The target was a DUF2835 domain-containing protein from Alkalimonas.

Target sequence: MALYQFFLHLSAEECLGYYQGHYRNLIVTAKSGERIQIPAKHFHRFIQKDGIHGLFTILLDKDGKLIKLIKNS

Starting antibody Fv, numbered sequentially along each chain: VH: EVKLQQSGAELARPGTSVKLSCKASGYTFEHYPLQWIKQRPGQGLEWIGAVLILLDLARFSQKFKGKATLTADKSSSTAYMQLSSLSSEDSAVYFCARLQNPNSDDKDSKNTYWGQGTSVTVSA VL: DIVMTQSQKFMSTSIGDRVSITCKASQNYNILIAWYQQKPGQSPKLLIYSGSNRATGVPDRFIGSESGTDFTLTISNMQSEDLADYFCQQTDLRVSAFGAGTKLELK

Co-folded model of the target and the binder:
Amino acid sequence: MALYQFFLHLSAEECLGYYQGHYRNLIVTAKSGERIQIPAKHFHRFIQKDGIHGLFTILLDKDGKLIKLIKNS
Amino acid sequence: EVKLQQSGAELARPGTSVKLSCKASGYTFEHYPLQWIKQRPGQGLEWIGAVLILLDLARFSQKFKGKATLTADKSSSTAYMQLSSLSSEDSAVYFCARLQNPNSDDKDSKNTYWGQGTSVTVSA
Amino acid sequence: DIVMTQSQKFMSTSIGDRVSITCKASQNYNILIAWYQQKPGQSPKLLIYSGSNRATGVPDRFIGSESGTDFTLTISNMQSEDLADYFCQQTDLRVSAFGAGTKLELK
Repeated sequence: MALYQFFLHLSAEECLGYYQGHYRNLIVTAKSGERIQIPAKHFHRFIQKDGIHGLFTILLDKDGKLIKLIKNS
Repeated sequence: EVKLQQSGAELARPGTSVKLSCKASGYTFEHYPLQWIKQRPGQGLEWIGAVLILLDLARFSQKFKGKATLTADKSSSTAYMQLSSLSSEDSAVYFCARLQNPNSDDKDSKNTYWGQGTSVTVSA
Repeated sequence: DIVMTQSQKFMSTSIGDRVSITCKASQNYNILIAWYQQKPGQSPKLLIYSGSNRATGVPDRFIGSESGTDFTLTISNMQSEDLADYFCQQTDLRVSAFGAGTKLELK
């Protein structure tokens, strides 16, 4: 199991592309340097009127599958 | 089962406003754009605009900027359209319709669903 | 705003015919084109989404296709229940618009 933290900043306009499927995955860079591809659907609950902005923690299993995604603040 | 239930017919005087509602059920309301469409008798479909509920954002066709106001209430799963400064040209059936969101987890996320329509009649 | 042009307002056809309804976009934008069927007094019904994908429950005789800015709804083996109005829509919310519609009629 692997745990990573990353910052994510998507504008409201960028989140419009989420609604319409213009992108299906996000690529983020963890604080530790790893590039992580995460299906965009996992960020639904974090969308607000100014987009998505915050520090996130992701827990992956040994095969790289998402176990948990939380917003730290 | 996805359902969009629209408010009842409206009879209005010129120069007044009317507010139409569209209550959604059977899916995660805020995860999909919800559009509004005008149809005059015997005529085609005109796109008015859409609300992106999580973003608290509305998009409008150029023709309907200043005529229509689009809002939504997540707690009641209800979208609203207000039409202002009514004239006879505004007499029509108005539909709400859900657009697809392929990023949603819902099994029917790629479908479009239409409300039954609300008739607005503006007469002197 | 994008303009979606359905150049044929009316089309006369016969049961069993192959019918093609066209829709041309004013700009090469994307394939987020939907096709709808509407019968008198009813709400529109989705037939095709994203240019060529049939919605659930839509008969195989309805075929969506695209080439550049040209989009086509084809009905192979036209049936009496297919007599209706047909509309295309660009569903991208940045540029959304409907075509003016095409009415299928019997000869």

All complexes were modeled, and all binding outcomes were predicted from them rather than measured.

Trial 1, with alanine in place of VH Leu52, threonine in place of VH Leu54 and lysine in place of VL Asn30, gave a predicted gain in affinity. The smaller CDR-H2 residues lost contact with target Tyr19, though Thr54 stayed against target Ile47 and VH Leu55 reached target Leu16. VL Lys30 added a hydrogen bond to the target His22 backbone. Less bulk may have let CDR-H2 settle better. This variant became the current lead.

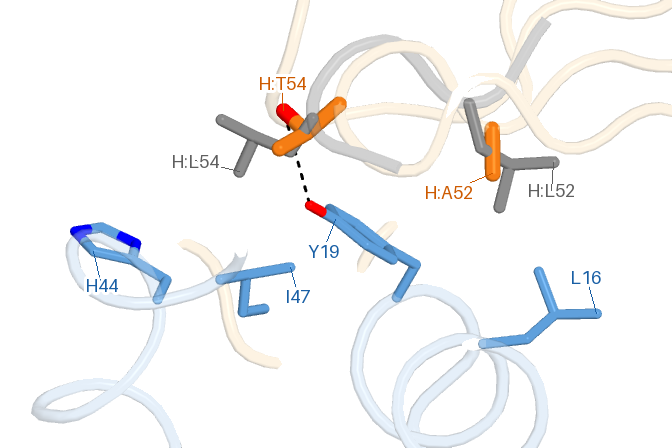
VH Ala52 and Thr54 near target Leu16, Tyr19 and Ile47, with old side chains gray, new ones orange and target residues blue. Only one of the repeated predictions is pictured each time, with dashes for its possible hydrogen bonds; only those that persist from model to model count as bonds in the text.

Trial 2 put aspartate in place of VH His31, leucine in place of VH Pro33, valine in place of VH Pro102 and serine in place of VL Asp92. The modeled interaction was greatly reinforced. Asp31 hydrogen-bonded to target His44, and Leu33 covered target Leu16, Tyr19 and Gln20, where proline had met only Tyr19. Val102 lay against target Arg24 but lost proline's backbone hydrogen bond to it. Ser92 traded a bond with target His22 for a backbone bond to Gln20. Broader nonpolar contact plausibly helped, and all four were carried forward.

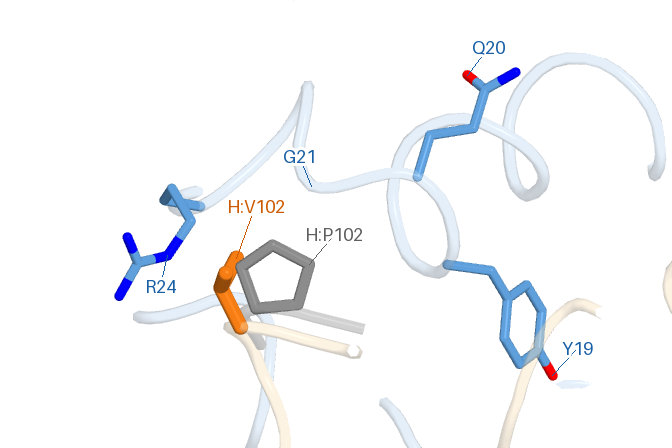
Valine in place of VH Pro102, near target Gly21 and Arg24.

Once trial 3 introduced tryptophan in place of VH Asn103, asparagine in place of VL Lys30, histidine in place of VL Leu32 and glutamine in place of VL Leu93, the binder was predicted to be much weaker. In CDR-H3, Asn103 had hydrogen-bonded to target Arg24 and the backbones of Tyr18 and Tyr23. Tryptophan lost these bonds and spread toward target Phe43 and His44. Its wide contact, plus new bonds from VL His32 and Gln93, apparently could not compensate. The current lead stayed.

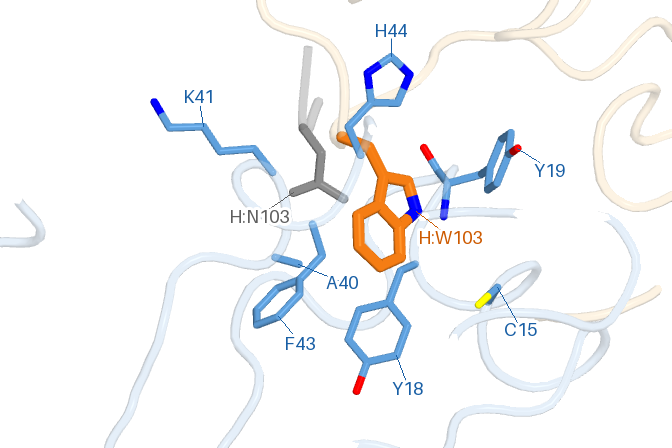
Tryptophan in place of VH Asn103, near target Tyr18, Phe43 and His44.

Trial 4 entered valine in place of VH Leu55, phenylalanine in place of VH Asn103, alanine in place of VL Ser92 and glutamate in place of VL Arg94. Relative to the current lead, predicted binding deteriorated sharply. No reliable docking emerged, so new contacts could not be read. Phenylalanine lacks the hydrogen-bonding amide of Asn103, and valine may have been too short to match Leu55 against target Ala12, Cys15 and Tyr19. The variant was dropped.

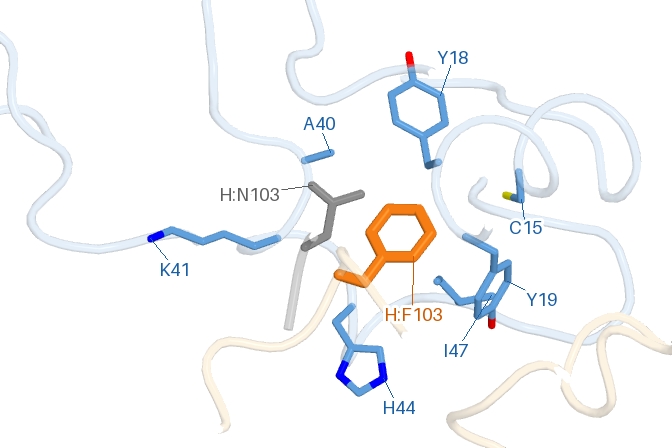
Phenylalanine in place of VH Asn103, near target Tyr18, Tyr19 and His44.

For trial 5, with proline in place of VH Leu33, asparagine in place of VL Gly51 and glycine in place of VL Ser92, computed affinity was lower than the current lead's. Proline kept target Tyr19 but gave up Leu16 and Gln20, and Gly92 lost the backbone bond to Gln20. Position 51 stayed off the interface. CDR-H3 gained backbone bonds but lost the VH Asn103 bond to target Arg24 and the VH Asp105 salt bridge to target Lys41. Nothing was kept.

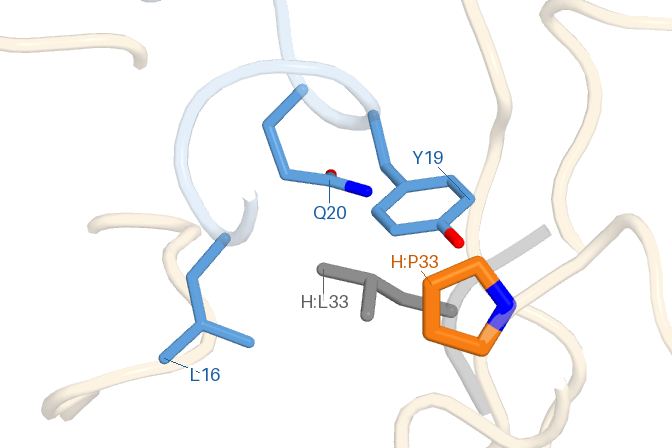
Proline in place of VH Leu33, near target Leu16, Tyr19 and Gln20.

Trial 6, with isoleucine in place of VH Leu55, asparagine in place of VH Asp56, leucine in place of VL Thr91 and lysine in place of VL Arg94, gave a large predicted loss in affinity. Isoleucine, which branches closer to the backbone, held target Ala12 but not Cys15 or Tyr19. Neutral Asn56 forfeited the salt bridge to target Lys49, and Leu91 no longer rested on target Gln20. These losses seemingly outweighed a new salt bridge from Lys94 to target Glu13. The current lead stood.

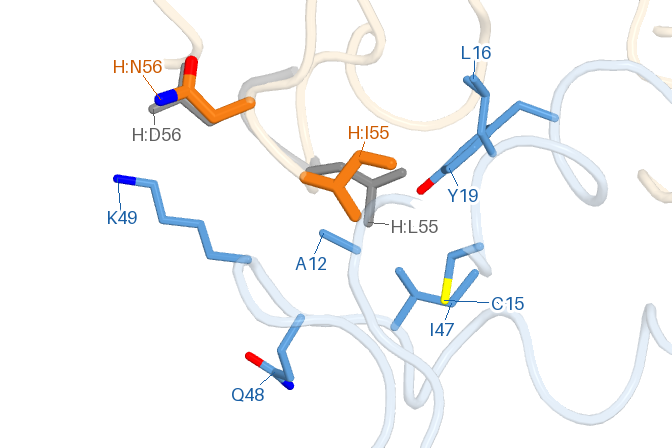
VH Ile55 and Asn56 near target Ala12, Cys15, Tyr19 and Lys49.

Trial 7 put valine in place of VH Thr54, leucine in place of VL Ile31, glycine in place of VL Leu32 and tyrosine in place of VL Leu93. The modeled interaction was badly undermined. Val54 kept threonine's contacts and Leu31 remained marginal. Gly32 had no side chain to cover target Gly21 and His22, while Tyr93 left target His22 and Tyr23. VL residues 91 to 93 all lost backbone hydrogen bonds, suggesting that the grip on this target loop had failed. The variant was discarded.

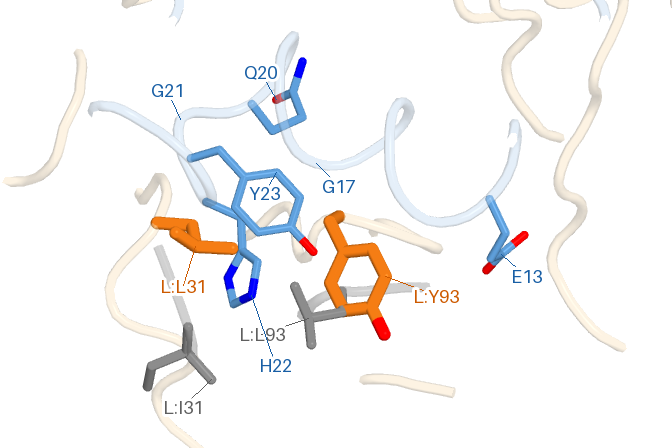
VL Tyr93 and Leu31 near target Gln20, Gly21, His22 and Tyr23.

Once trial 8 introduced isoleucine in place of VH Leu57, glutamate in place of VH Val102, threonine in place of VL Lys30 and lysine in place of VL Ser92, the expected result was a far weaker binder. Ile57 settled against target Ala12, but Glu102 lost valine's contact with target Arg24 and formed no salt bridge despite its opposite charge. Thr30 and Lys92 lost backbone bonds to target His22 and Gln20, respectively. The current lead was retained.

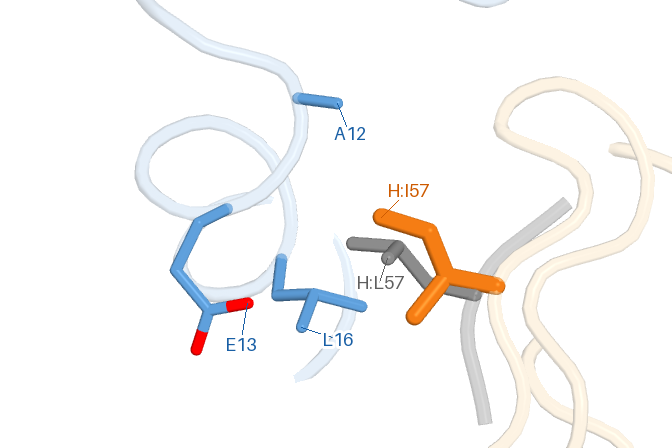
Isoleucine in place of VH Leu57, near target Ala12, Glu13 and Leu16.

Trial 9 entered tryptophan in place of VH Ala52, tyrosine in place of VH Asn101 and serine in place of VL Thr91. Predicted binding deteriorated steeply. Both rings turned marginal positions into contacts with target Tyr19, with Trp52 also reaching Ile47 and Tyr101 reaching His44. However, VH Asp31 exchanged its side-chain hold on His44 for a backbone bond, and VH Leu33 and VL Ser91 lost packing against target Gln20. The added bulk may have displaced better contacts. None was adopted.

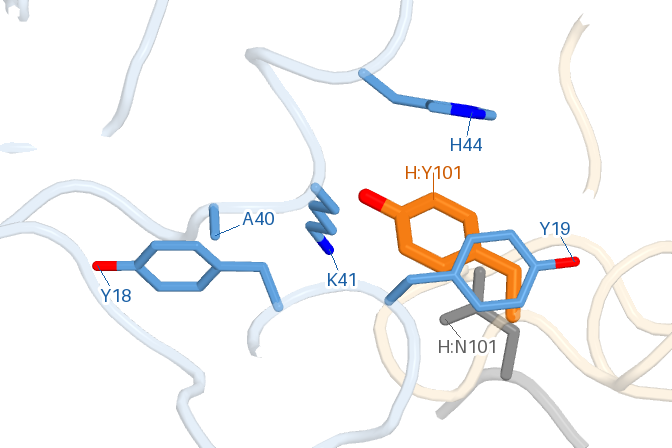
Tyrosine in place of VH Asn101, near target Tyr19 and His44.

For trial 10, with lysine in place of VH Thr54, histidine in place of VL Ala55, isoleucine in place of VL Ser92 and aspartate in place of VL Arg94, computed affinity was far lower. Lys54 bonded to the target His44 backbone but left Gln48. VL position 55 stayed off the interface and position 94 remained marginal. Ile92 lost the bond to target Gln20, and VL Leu32 came away from target Gly21 and His22, perhaps again loosening the hold on that loop. The current lead stayed.

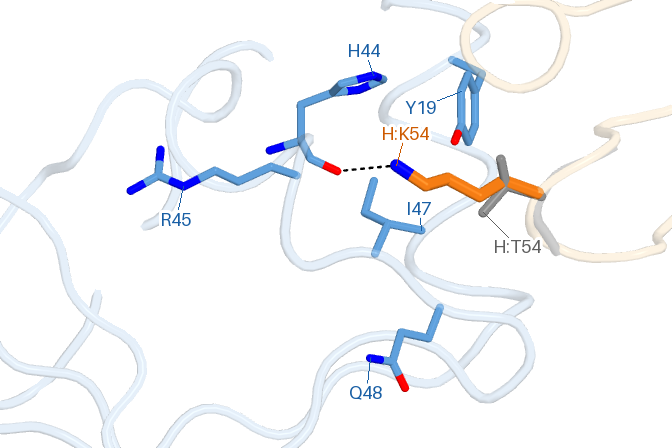
Lysine in place of VH Thr54, near target His44, Ile47 and Gln48.

Trial 11, with aspartate in place of VH Leu55, histidine in place of VH Arg59, glutamate in place of VH Asn103 and threonine in place of VL Lys30, gave a large predicted loss in affinity. The complex could not be modeled with confidence, leaving the causes uncertain. Aspartate put charge at a nonpolar contact, histidine was a poor substitute for arginine's salt bridge to target Glu13, and glutamate could not donate hydrogen bonds as asparagine can. The variant was set aside.

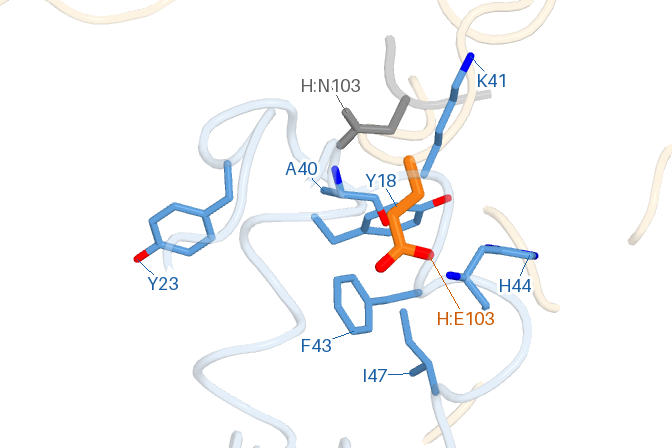
Glutamate in place of VH Asn103, laid onto the earlier design's pose near target Tyr18 and Tyr23.

Trial 12 put phenylalanine in place of VH Leu33 and serine in place of VH Arg59. The modeled interaction was strongly undermined. Like proline, phenylalanine met target Tyr19 but missed Leu16 and Gln20, suggesting that leucine's shape mattered more than size. Short, neutral Ser59 lost the salt bridge to target Glu13. Neither replacement was kept.

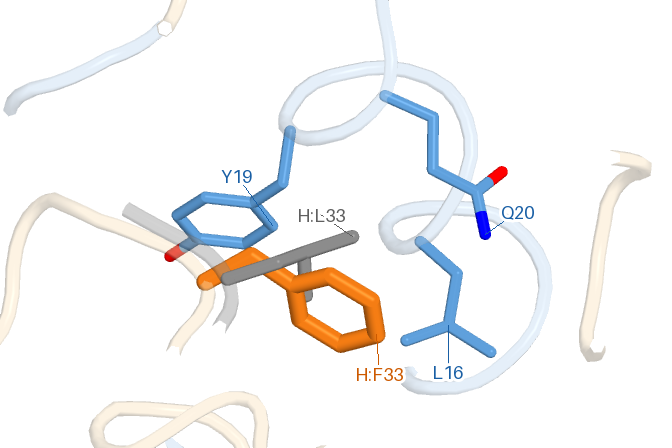
Phenylalanine in place of VH Leu33, near target Leu16, Tyr19 and Gln20.

Once trial 13 introduced histidine in place of VH Tyr32 and leucine in place of VH Ser104, the binder was predicted to be tighter. His32 only grazed target Tyr19, as tyrosine had, while Leu104 brushed target Tyr18 and His44, where serine had made no lasting contact. VH Val102 gained a backbone bond to target Arg24. These modest changes did not fully explain the result. The variant became the current lead.

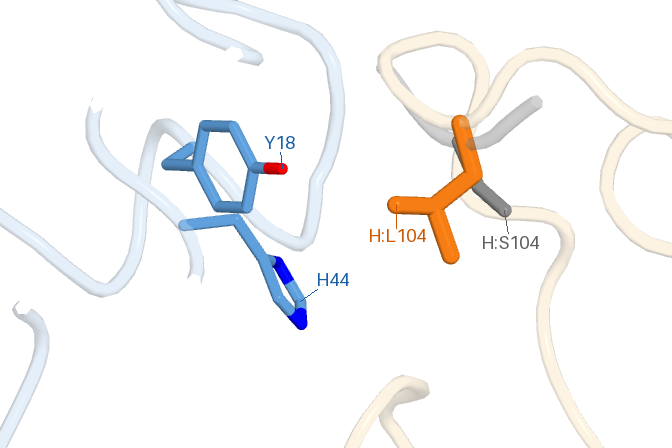
Leucine in place of VH Ser104, near target Tyr18 and His44.

Trial 14 entered leucine in place of VH Ala52, lysine in place of VH Thr54 and proline in place of VH Leu99. Against the current lead, predicted binding deteriorated greatly. Leu52 regained target Leu16 and Tyr19, but VH Leu55 lost both, along with Cys15, suggesting that the two leucines competed for space. Lys54 again left target Gln48, and Pro99 lost a faint contact with Tyr19 and Gln20. The variant was dropped.

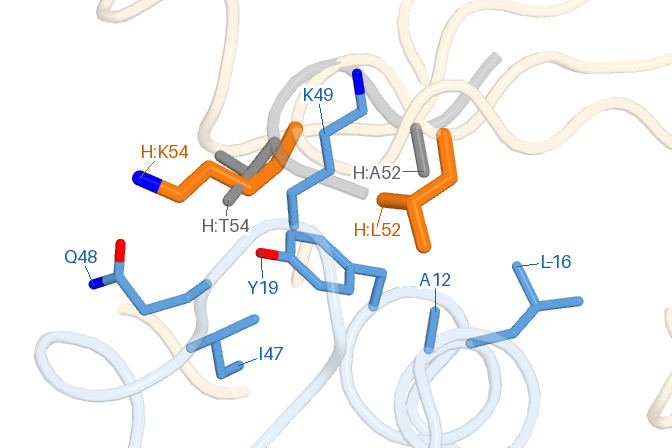
VH Lys54 and Leu52 near target Leu16, Tyr19, Ile47 and Gln48.

For trial 15, with threonine in place of VH Glu30 and isoleucine in place of VH Leu57, computed affinity was similar to the current lead's. Position 30 only skimmed target Tyr19 either way, and Ile57 again firmed up contact with target Ala12. Both positions appeared tolerant, so Ile57 was probably not behind the loss in trial 8. Neither was carried forward.

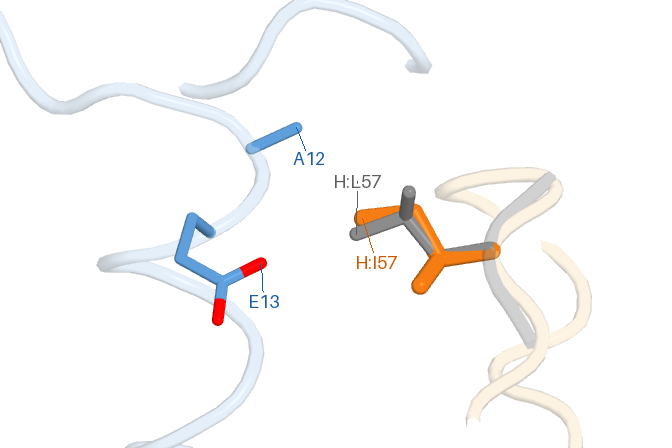
Isoleucine in place of VH Leu57, near target Ala12 and Glu13.

The best design came from trial 13 and was predicted to bind far better than the start, with a confidently modeled interface. It carried VH Asp31, His32, Leu33, Ala52, Thr54, Val102 and Leu104, and VL Lys30 and Ser92.

Final sequence: VH: EVKLQQSGAELARPGTSVKLSCKASGYTFEDHLLQWIKQRPGQGLEWIGAVAITLDLARFSQKFKGKATLTADKSSSTAYMQLSSLSSEDSAVYFCARLQNVNLDDKDSKNTYWGQGTSVTVSA VL: DIVMTQSQKFMSTSIGDRVSITCKASQNYKILIAWYQQKPGQSPKLLIYSGSNRATGVPDRFIGSESGTDFTLTISNMQSEDLADYFCQQTSLRVSAFGAGTKLELK

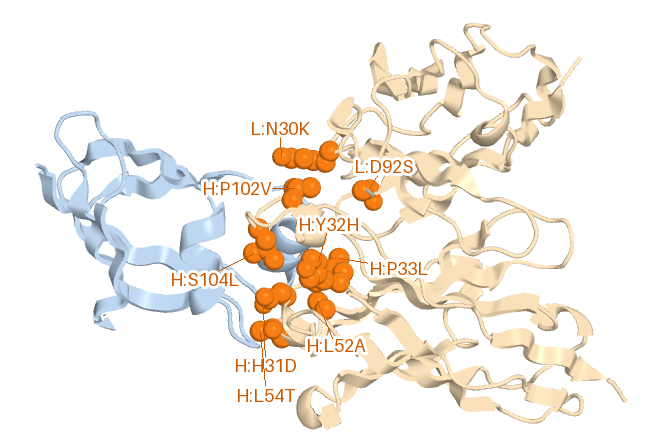
The whole final complex, target pale blue and binder pale orange, with side chains that differ from the start as orange spheres.

Every trial combined replacements, so individual preferences remained inferences. The predictions favored leucines at VH 33 and 55 over the target helix bearing Ala12, Cys15, Leu16 and Tyr19, with small neighbors at VH 52 and 54. They favored asparagine at VH 103 for hydrogen bonds to target Tyr18, Tyr23 and Arg24, with nonpolar Val102 alongside. Target Gln20 to Tyr23 suited VL Leu32 and Leu93 for packing, and Thr91 and Ser92 for backbone bonds. Around these, VH Asp31 met target His44, VH Asp56 and Asp105 paired with target Lys49 and Lys41, and VH Arg59 and VL Arg94 paired with target Glu13. The predictions disfavored removing the charge at VH 56 or 59, reshaping the key leucines, replacing VH Asn103 or VL Ser92, and adding bulk that won new contacts at the expense of established ones.